# Tuning a minibinder against CutA

The target is CutA, a divalent-cation tolerance protein from Synechococcales. The site combines helices, exposed strands and adjoining loops, which a 90-residue minibinder meets with a long loop and its third helix.

Target sequence: MPMSTDLSLVLTTEADQSKAEALAEQLITGRLAACVTLMPVQSCYRWQGEIERSQEVQLIIKTSPQRLEQLLASLEAIHSYDTPEILHLAARAGAAYGAWALDALSSDDSSSDPAERPGSEHQAG

Starting binder: DNFYFKLMKRLREYFRKNFPGYEKEANKLIAEYRQEIEDIASGDFEPVKRPPFRRPISEGGVLSEEDKERYSERIIRKLAALLRLRYLNQ

Predicted structure:
């Protein structure tokens, strides 16, 4: 049977490209997202009796079920919007992409860039 | 009574207590977000609007004392989350 990997997708929007890029970079740097897709979108909604449109940037955040609660908490804390739209859903990924995504979320010491670790004691002995 | 200095002290104490050993990183984040901290403390902070909340929480003006406290708690959580994402979750 082909193997598949459980991932979580989180959907949120930011006000512009710059804010969306900053949020994505922070989540990837913190290993709460394996990948973030950014898409310029137009949102259409009812507000104060009128139907309105706004330009936004959609983030599609790929993470694992194990990281989901931390991701949601971080989104609420660092999102530019005061009351952000945050939706999440379960997803199944193909085995190769899923394995890559889980590895990207891992904090193991196989990284080849020691400058990413705090100046802790990584001694050659 | 200077809200700004109280908020800065609250931020520094929070980071000293909850993130020992990361004083340089915390100070860097506080400096990076100093303008937002100043705006919250003076009540001039205007949250970025999302579509369902097109107007600021406080119409046309300076934040209420309740909103200053709300956004003070929010900036503390924001900087803690950023410190964790940048320096701890690696």
């Amino acid at each position: 049977m082909p193997m598949s990997t459980d991932l979580s997708l989180v959907l949120t929007t930011e006000a512009d490209q710059s804010k969306a890029e900053a949020l994505a970079e922070q989540l990837i740097t913190g290993r709460l997202a394996a990948c973030v897709t950014l898409m310029p979108v137009q949102s259409c909604y009812r507000w104060q009796g009128e139907i309105e449109r706004s330009q936004e940037v959609q983030l599609i955040i790929k993470t694992s079920p194990q990281r989901l609660e931390q991701l949601l908490a971080s989104l609420e804390a660092i999102h530019s919007y005061d009351t952000p739209e945050i939706l999440h859903l379960a997803a199944r990924a193909g085995a190769a992409y899923g394995a890559w995504a889980l590895d990207a979320l891992s904090s193991d010491d196989s990284s080849s860039d020691p400058a990413e670790r705090p100046g802790s004691e990584h001694q050659a002995g | 009574d200077n809200f700004y200095f109280k908020l800065m002290k609250r931020l520094r104490e929070y980071f000293r207590k909850n993130f020992p050993g990361y004083e340089k990183e915390a100070n860097k984040l506080i400096a990076e977000y100093r303008q937002e901290i100043e705006d919250i403390a003076s009540g001039d902070f205007e949250p970025v609007k999302r579509p369902p909340f097109r107007r600021p929480i406080s119409e046309g003006g300076v934040l209420s004392e309740e909103d200053k406290e709300r956004y003070s708690e929010r900036i503390i959580r924001k900087l803690a989350a950023l410190l964790r994402l940048r320096y701890l979750n690696q």

Every structure and binding effect here is computed rather than measured. Each mutant is built on the best design so far, the incumbent, and compared with it. Mutations always refer to the binder.

## Helix 3 and the patch around target L32

P52V/L85I comes out behind in the prediction. Binder L85 lies against target Q26, G30 and L32, whereas isoleucine reaches only L32, perhaps because it branches too near the backbone. V52 keeps proline's contact with target W47 and adds a backbone hydrogen bond there, but binder R54 loses its bond to target Y45.

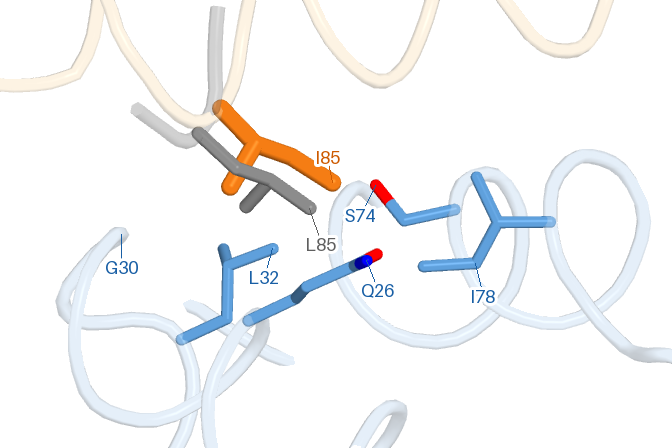
L85I near target Q26, G30 and L32, with the old side chain gray, the new one orange and target residues blue. Each close-up shows one of several predicted models, with close polar atoms joined by dashes; the description keeps to bonds found in a majority of the models.

Y33M/L85F is expected to hurt badly. Methionine gives up Y33's faint contact with target Q26. F85 keeps leucine's partners and adds target I78, but binder L82 loses I78 and binder N89 loses its hydrogen bond to target G30. The ring may crowd its neighbours.

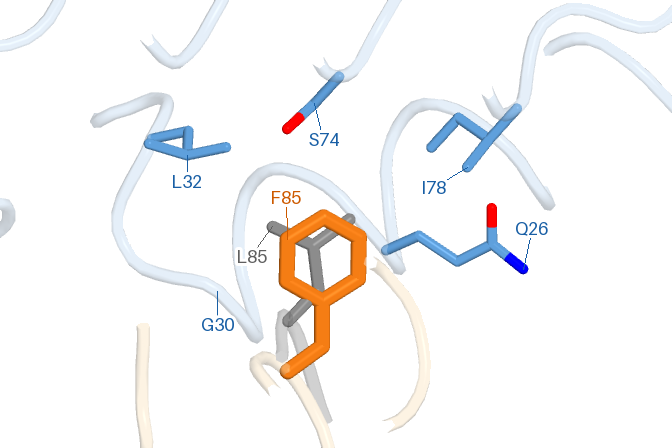
L85F among target Q26, G30, L32 and I78.

With R74I/L85Y, predicted binding is far weaker, and no reliable pose emerges. Isoleucine cannot reproduce R74's hydrogen bonds to the backbone of target H79, S80 and Y81, and tyrosine may be too bulky at 85. Either could be responsible.

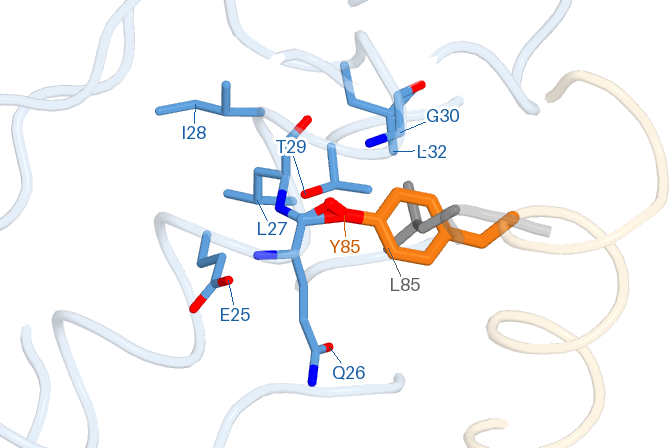
L85Y beside target Q26, G30 and L32.

## The binder loop and the region around target D82

K49F/V62K is a predicted gain and becomes the incumbent. K49 only grazes target Y81, while phenylalanine rests against target D82. Position 62 makes no lasting contact either way. Binder R50 also picks up a hydrogen bond to target T13 and a salt bridge to E56, so the benefit may be indirect.

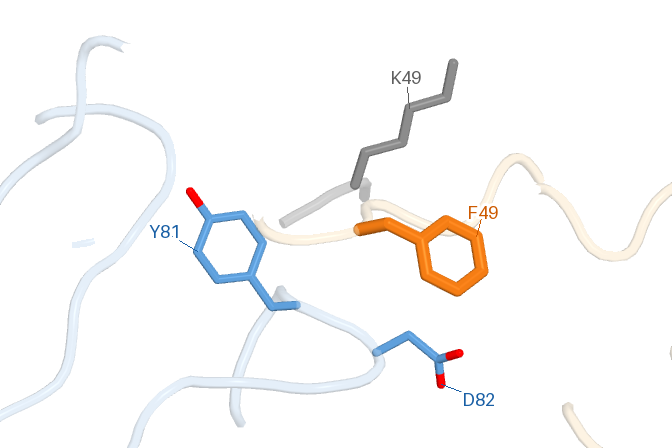
K49F beside target Y81 and D82.

Y71W/R74F comes out far behind in the prediction. W71 still touches target D82 but lacks tyrosine's hydrogen bond. F74 forfeits arginine's salt bridge to D82 and its bond to the target H79 backbone. This acidic spot seems to need polar partners.

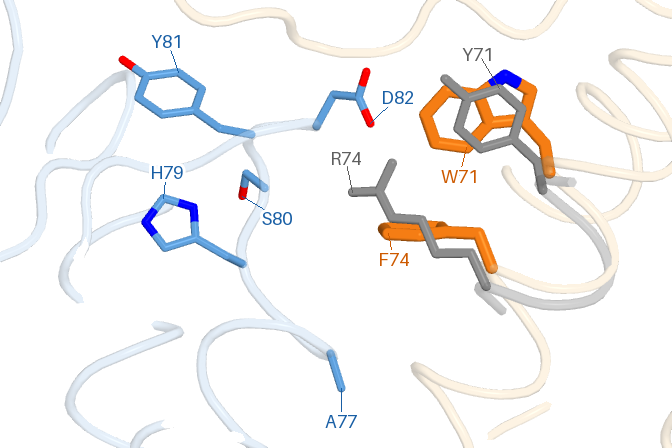
R74F and Y71W near target H79 and D82.

R50S/Y71R is expected to hurt. R71 trades tyrosine's hydrogen bond and packing for a salt bridge with target D82. Serine bonds to the target T83 backbone but abandons R50's salt bridges to target E56 and E85, plausibly the greater cost.

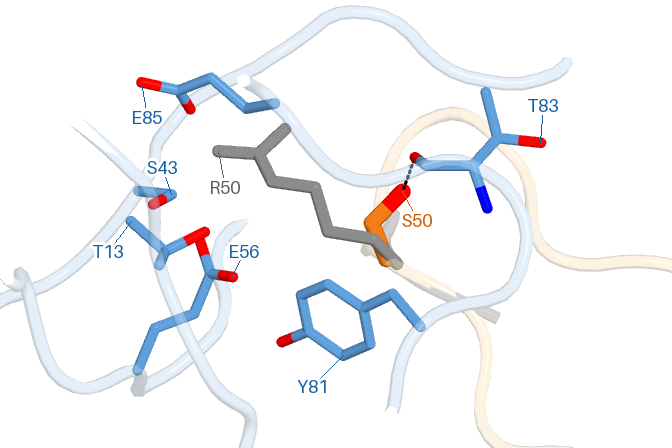
R50S with target T13, E56, Y81, T83 and E85.

R74K/Q90N leaves predicted binding about the same, so the incumbent stays. Lysine keeps the salt bridge to target D82 without the bond to H79, suggesting that charge matters more here. Either amide at 90 just brushes target T29 and R31.

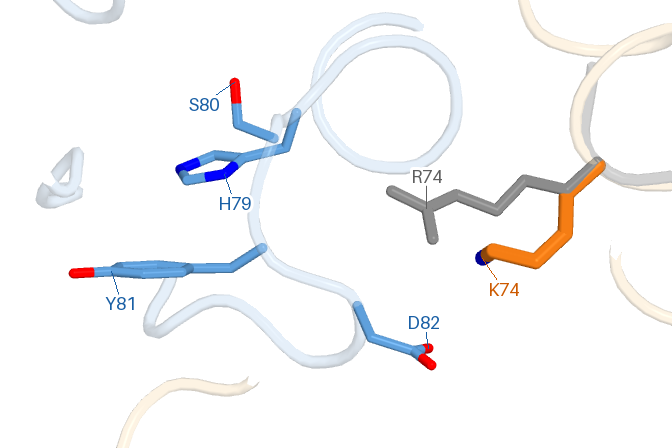
R74K beside target H79 and D82.

F49V/R55L also makes little predicted difference and is not kept. Valine loses F49's contact with target D82, and position 55 has no steady partner before or after. That casts doubt on the ring's packing as the source of the earlier gain.

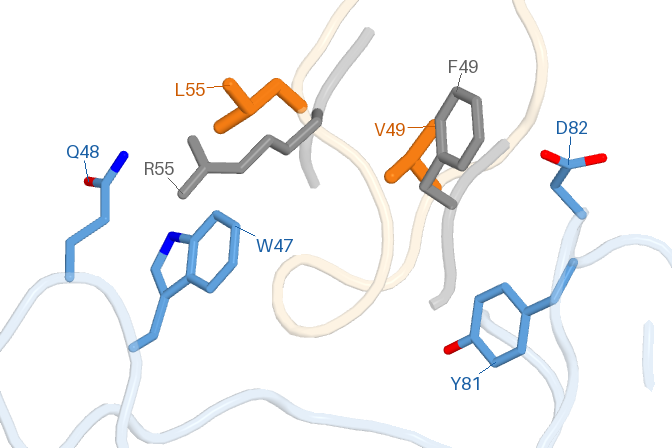
F49V and R55L with target W47, Y81 and D82.

## The helical patch and the target's strands

R55Y/L85M comes out level in the prediction and is set aside. Y55 still has no steady contact. M85 retains target G30 and L32 and exchanges Q26 for L27, S74 and I78. A flexible, greasy chain apparently fits as well as leucine.

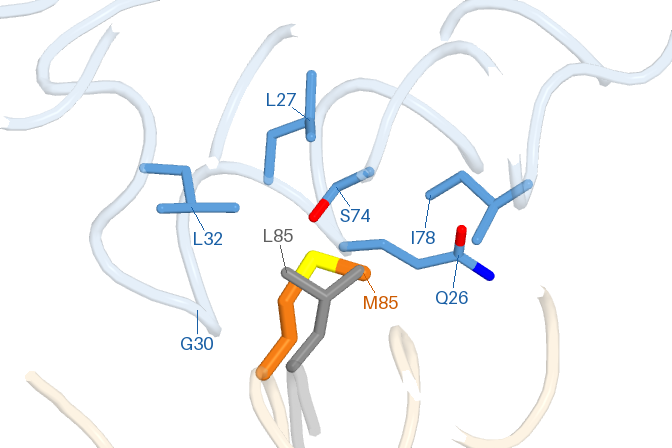
L85M among target L27, G30, L32, S74 and I78.

P52L/R70E is a predicted loss. Proline touches target Y45 and W47, leucine only Y45. Glutamate replaces R70's salt bridge with a negative charge close to target D82, where repulsion is a likely contributor.

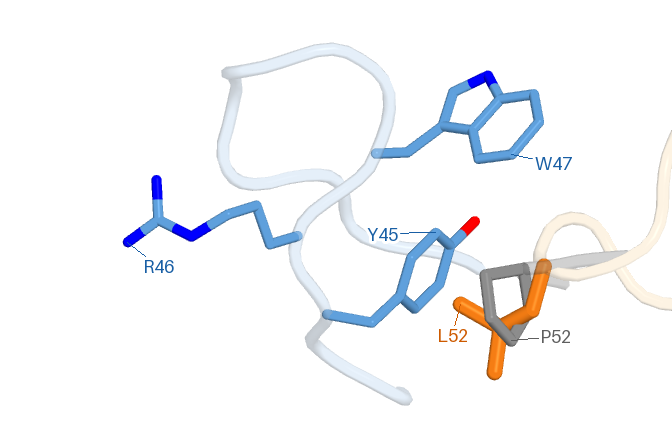
P52L beside target Y45 and W47.

For R50K/Q90H, predicted binding is essentially unchanged, and the incumbent remains. Lysine reproduces arginine's contacts, including the salt bridges to target E56 and E85, so either cation seems adequate. H90 settles against target T29, while binder N89 loses its bond to G30.

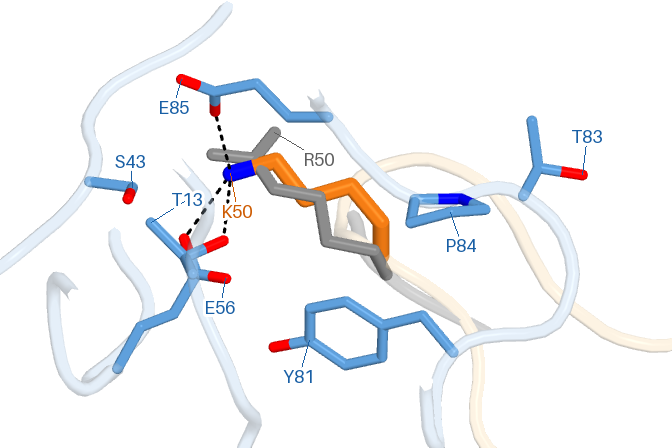
R50K with target T13, E56, Y81 and E85.

## Around target T83, D82 and I78

F53N/K78I is expected to hurt severely, with no dependable pose. In the incumbent, F53 leans on target T83 and K78 on target I78. A β-branched residue may suit helix 3 poorly, but the two effects cannot be separated.

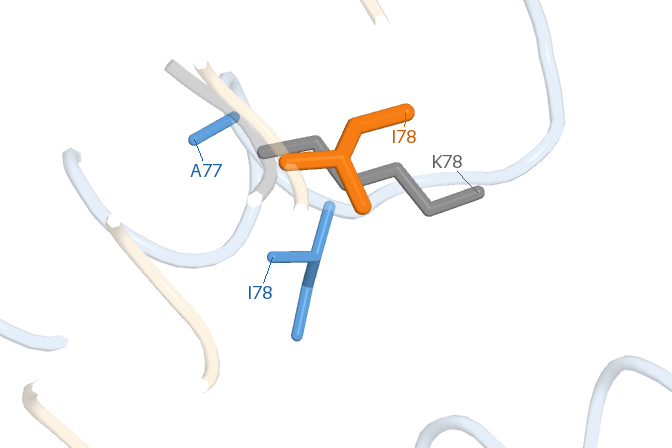
Binder K78I beside target A77 and I78.

F53G/R70Y comes out ahead in the prediction and takes over as incumbent. Y70 replaces the salt bridge to target D82 with a hydrogen bond and packing. Glycine gives up F53's hold on target T83, yet binder F49 and P51 now lie against target W47, and R50 against Y45. Removing the ring may let the loop resettle, though neither mutation is tested alone.

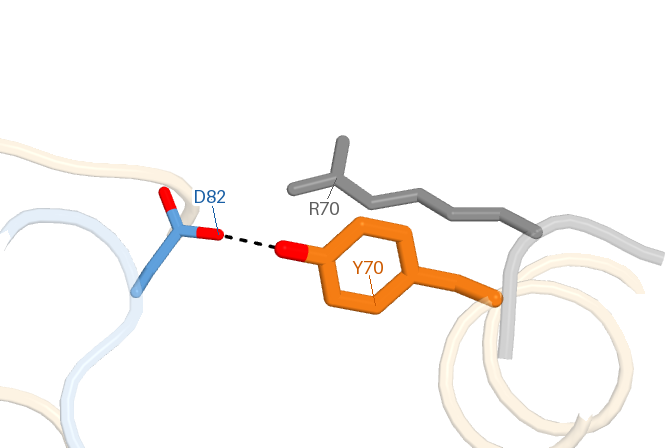
R70Y beside target D82.

## The strand face and helix 3

R50M/K78V is a large predicted loss and yields no trustworthy pose. Methionine cannot form R50's salt bridge to target E56. K78 now only skims target A77 and I78, so any harm from valine may involve the helix itself.

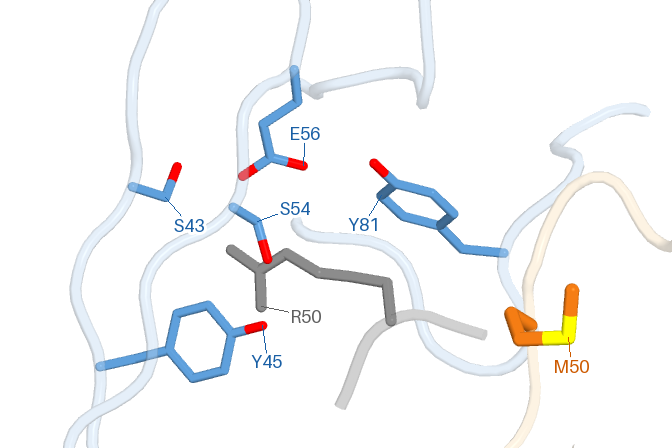
R50M, laid onto the earlier design's pose, with target Y45, E56 and Y81.

Predicted binding is much weaker for R50K/L85K, again without a reliable pose. K50 is tolerated in an earlier background, so suspicion falls on K85, which brings a charge to where leucine nestles against target G30 and L32.

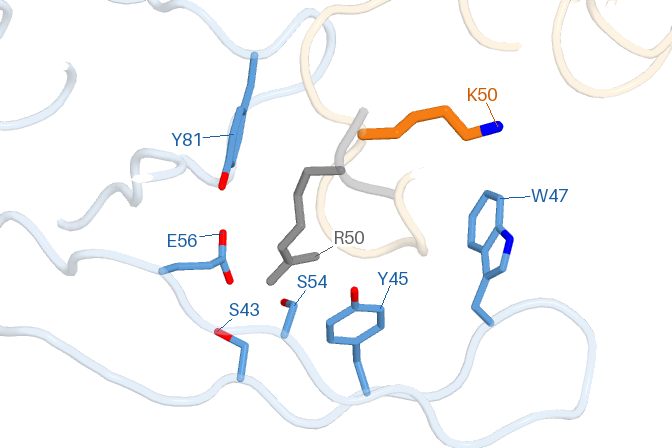
R50K with target Y45, E56 and Y81.

P51T/K78M falls far behind in the prediction. Proline's packing against target Y45 and W47 dwindles to a light touch on Y45 and S54, and binder F49 loses W47 too. M78 sits closer against target A77 and I78, but binder A81 loses I78. Proline's rigidity may be what organizes the loop.

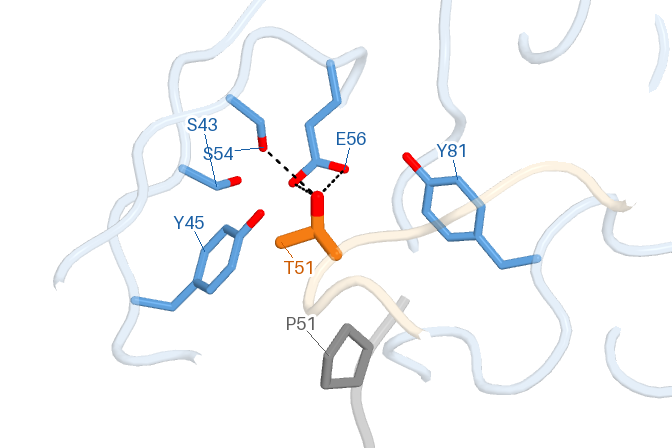
P51T, with the old binder laid onto the new pose, near target Y45 and S54.

L82F/N89S is expected to hurt. F82 keeps leucine's partners, target Q26 and I78, though binder A81 again loses I78. Serine still touches target G30 but lacks asparagine's hydrogen bond to its backbone. That bond also disappears in the neutral R50K/Q90H, so it may not be the whole explanation.

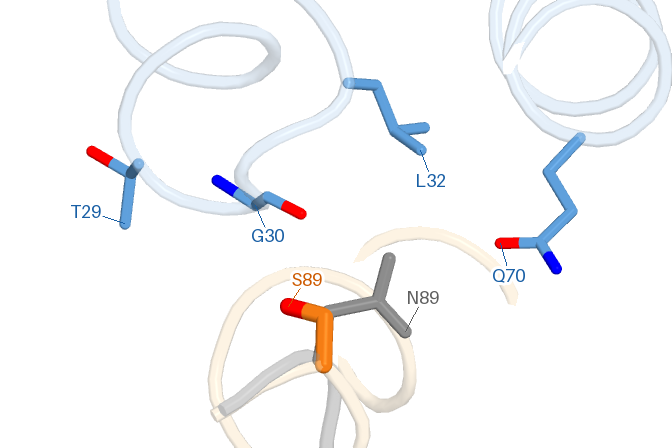
N89S beside target T29, G30 and L32.

## What CutA wants from a binder

The best design carries K49F/F53G/V62K/R70Y. It comes out far ahead of the start in the prediction, with a confidently modelled interface.

Final binder: DNFYFKLMKRLREYFRKNFPGYEKEANKLIAEYRQEIEDIASGDFEPVFRPPGRRPISEGGKLSEEDKEYYSERIIRKLAALLRLRYLNQ

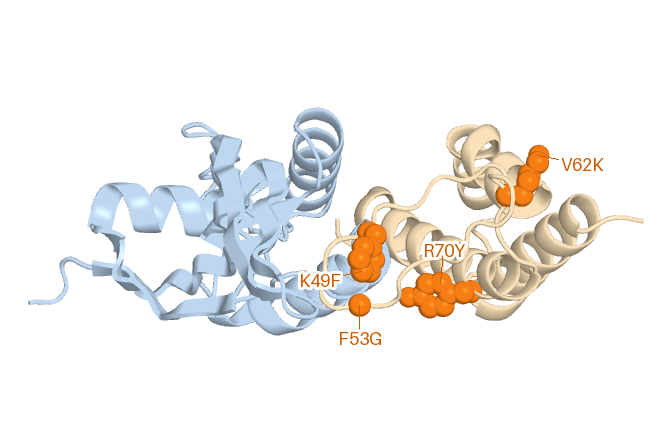
The final complex, with the target pale blue, the binder pale orange and the side chains that differ from the start as orange spheres.

Since mutations come in pairs, these preferences are inferences. On the strand face, the predictions favor a positive residue at binder 50 for target E56, and prolines at 51 and 52 against target W47 and its neighbours. Glycine works at 53 alongside Y70.

Around target D82, they favor hydrogen-bonding tyrosines at binder 70 and 71 and arginine or lysine at 74. A negative charge at 70 or a hydrophobe at 74 is best avoided.

Against target Q26, G30, L32 and I78, they favor leucine at binder 82, leucine or methionine at 85, and probably asparagine at 89. Aromatic, β-branched and charged residues at 85 appear only in predicted losses, as does every replacement of binder K78, although its contacts do not explain why. Binder positions 55 and 90 look permissive.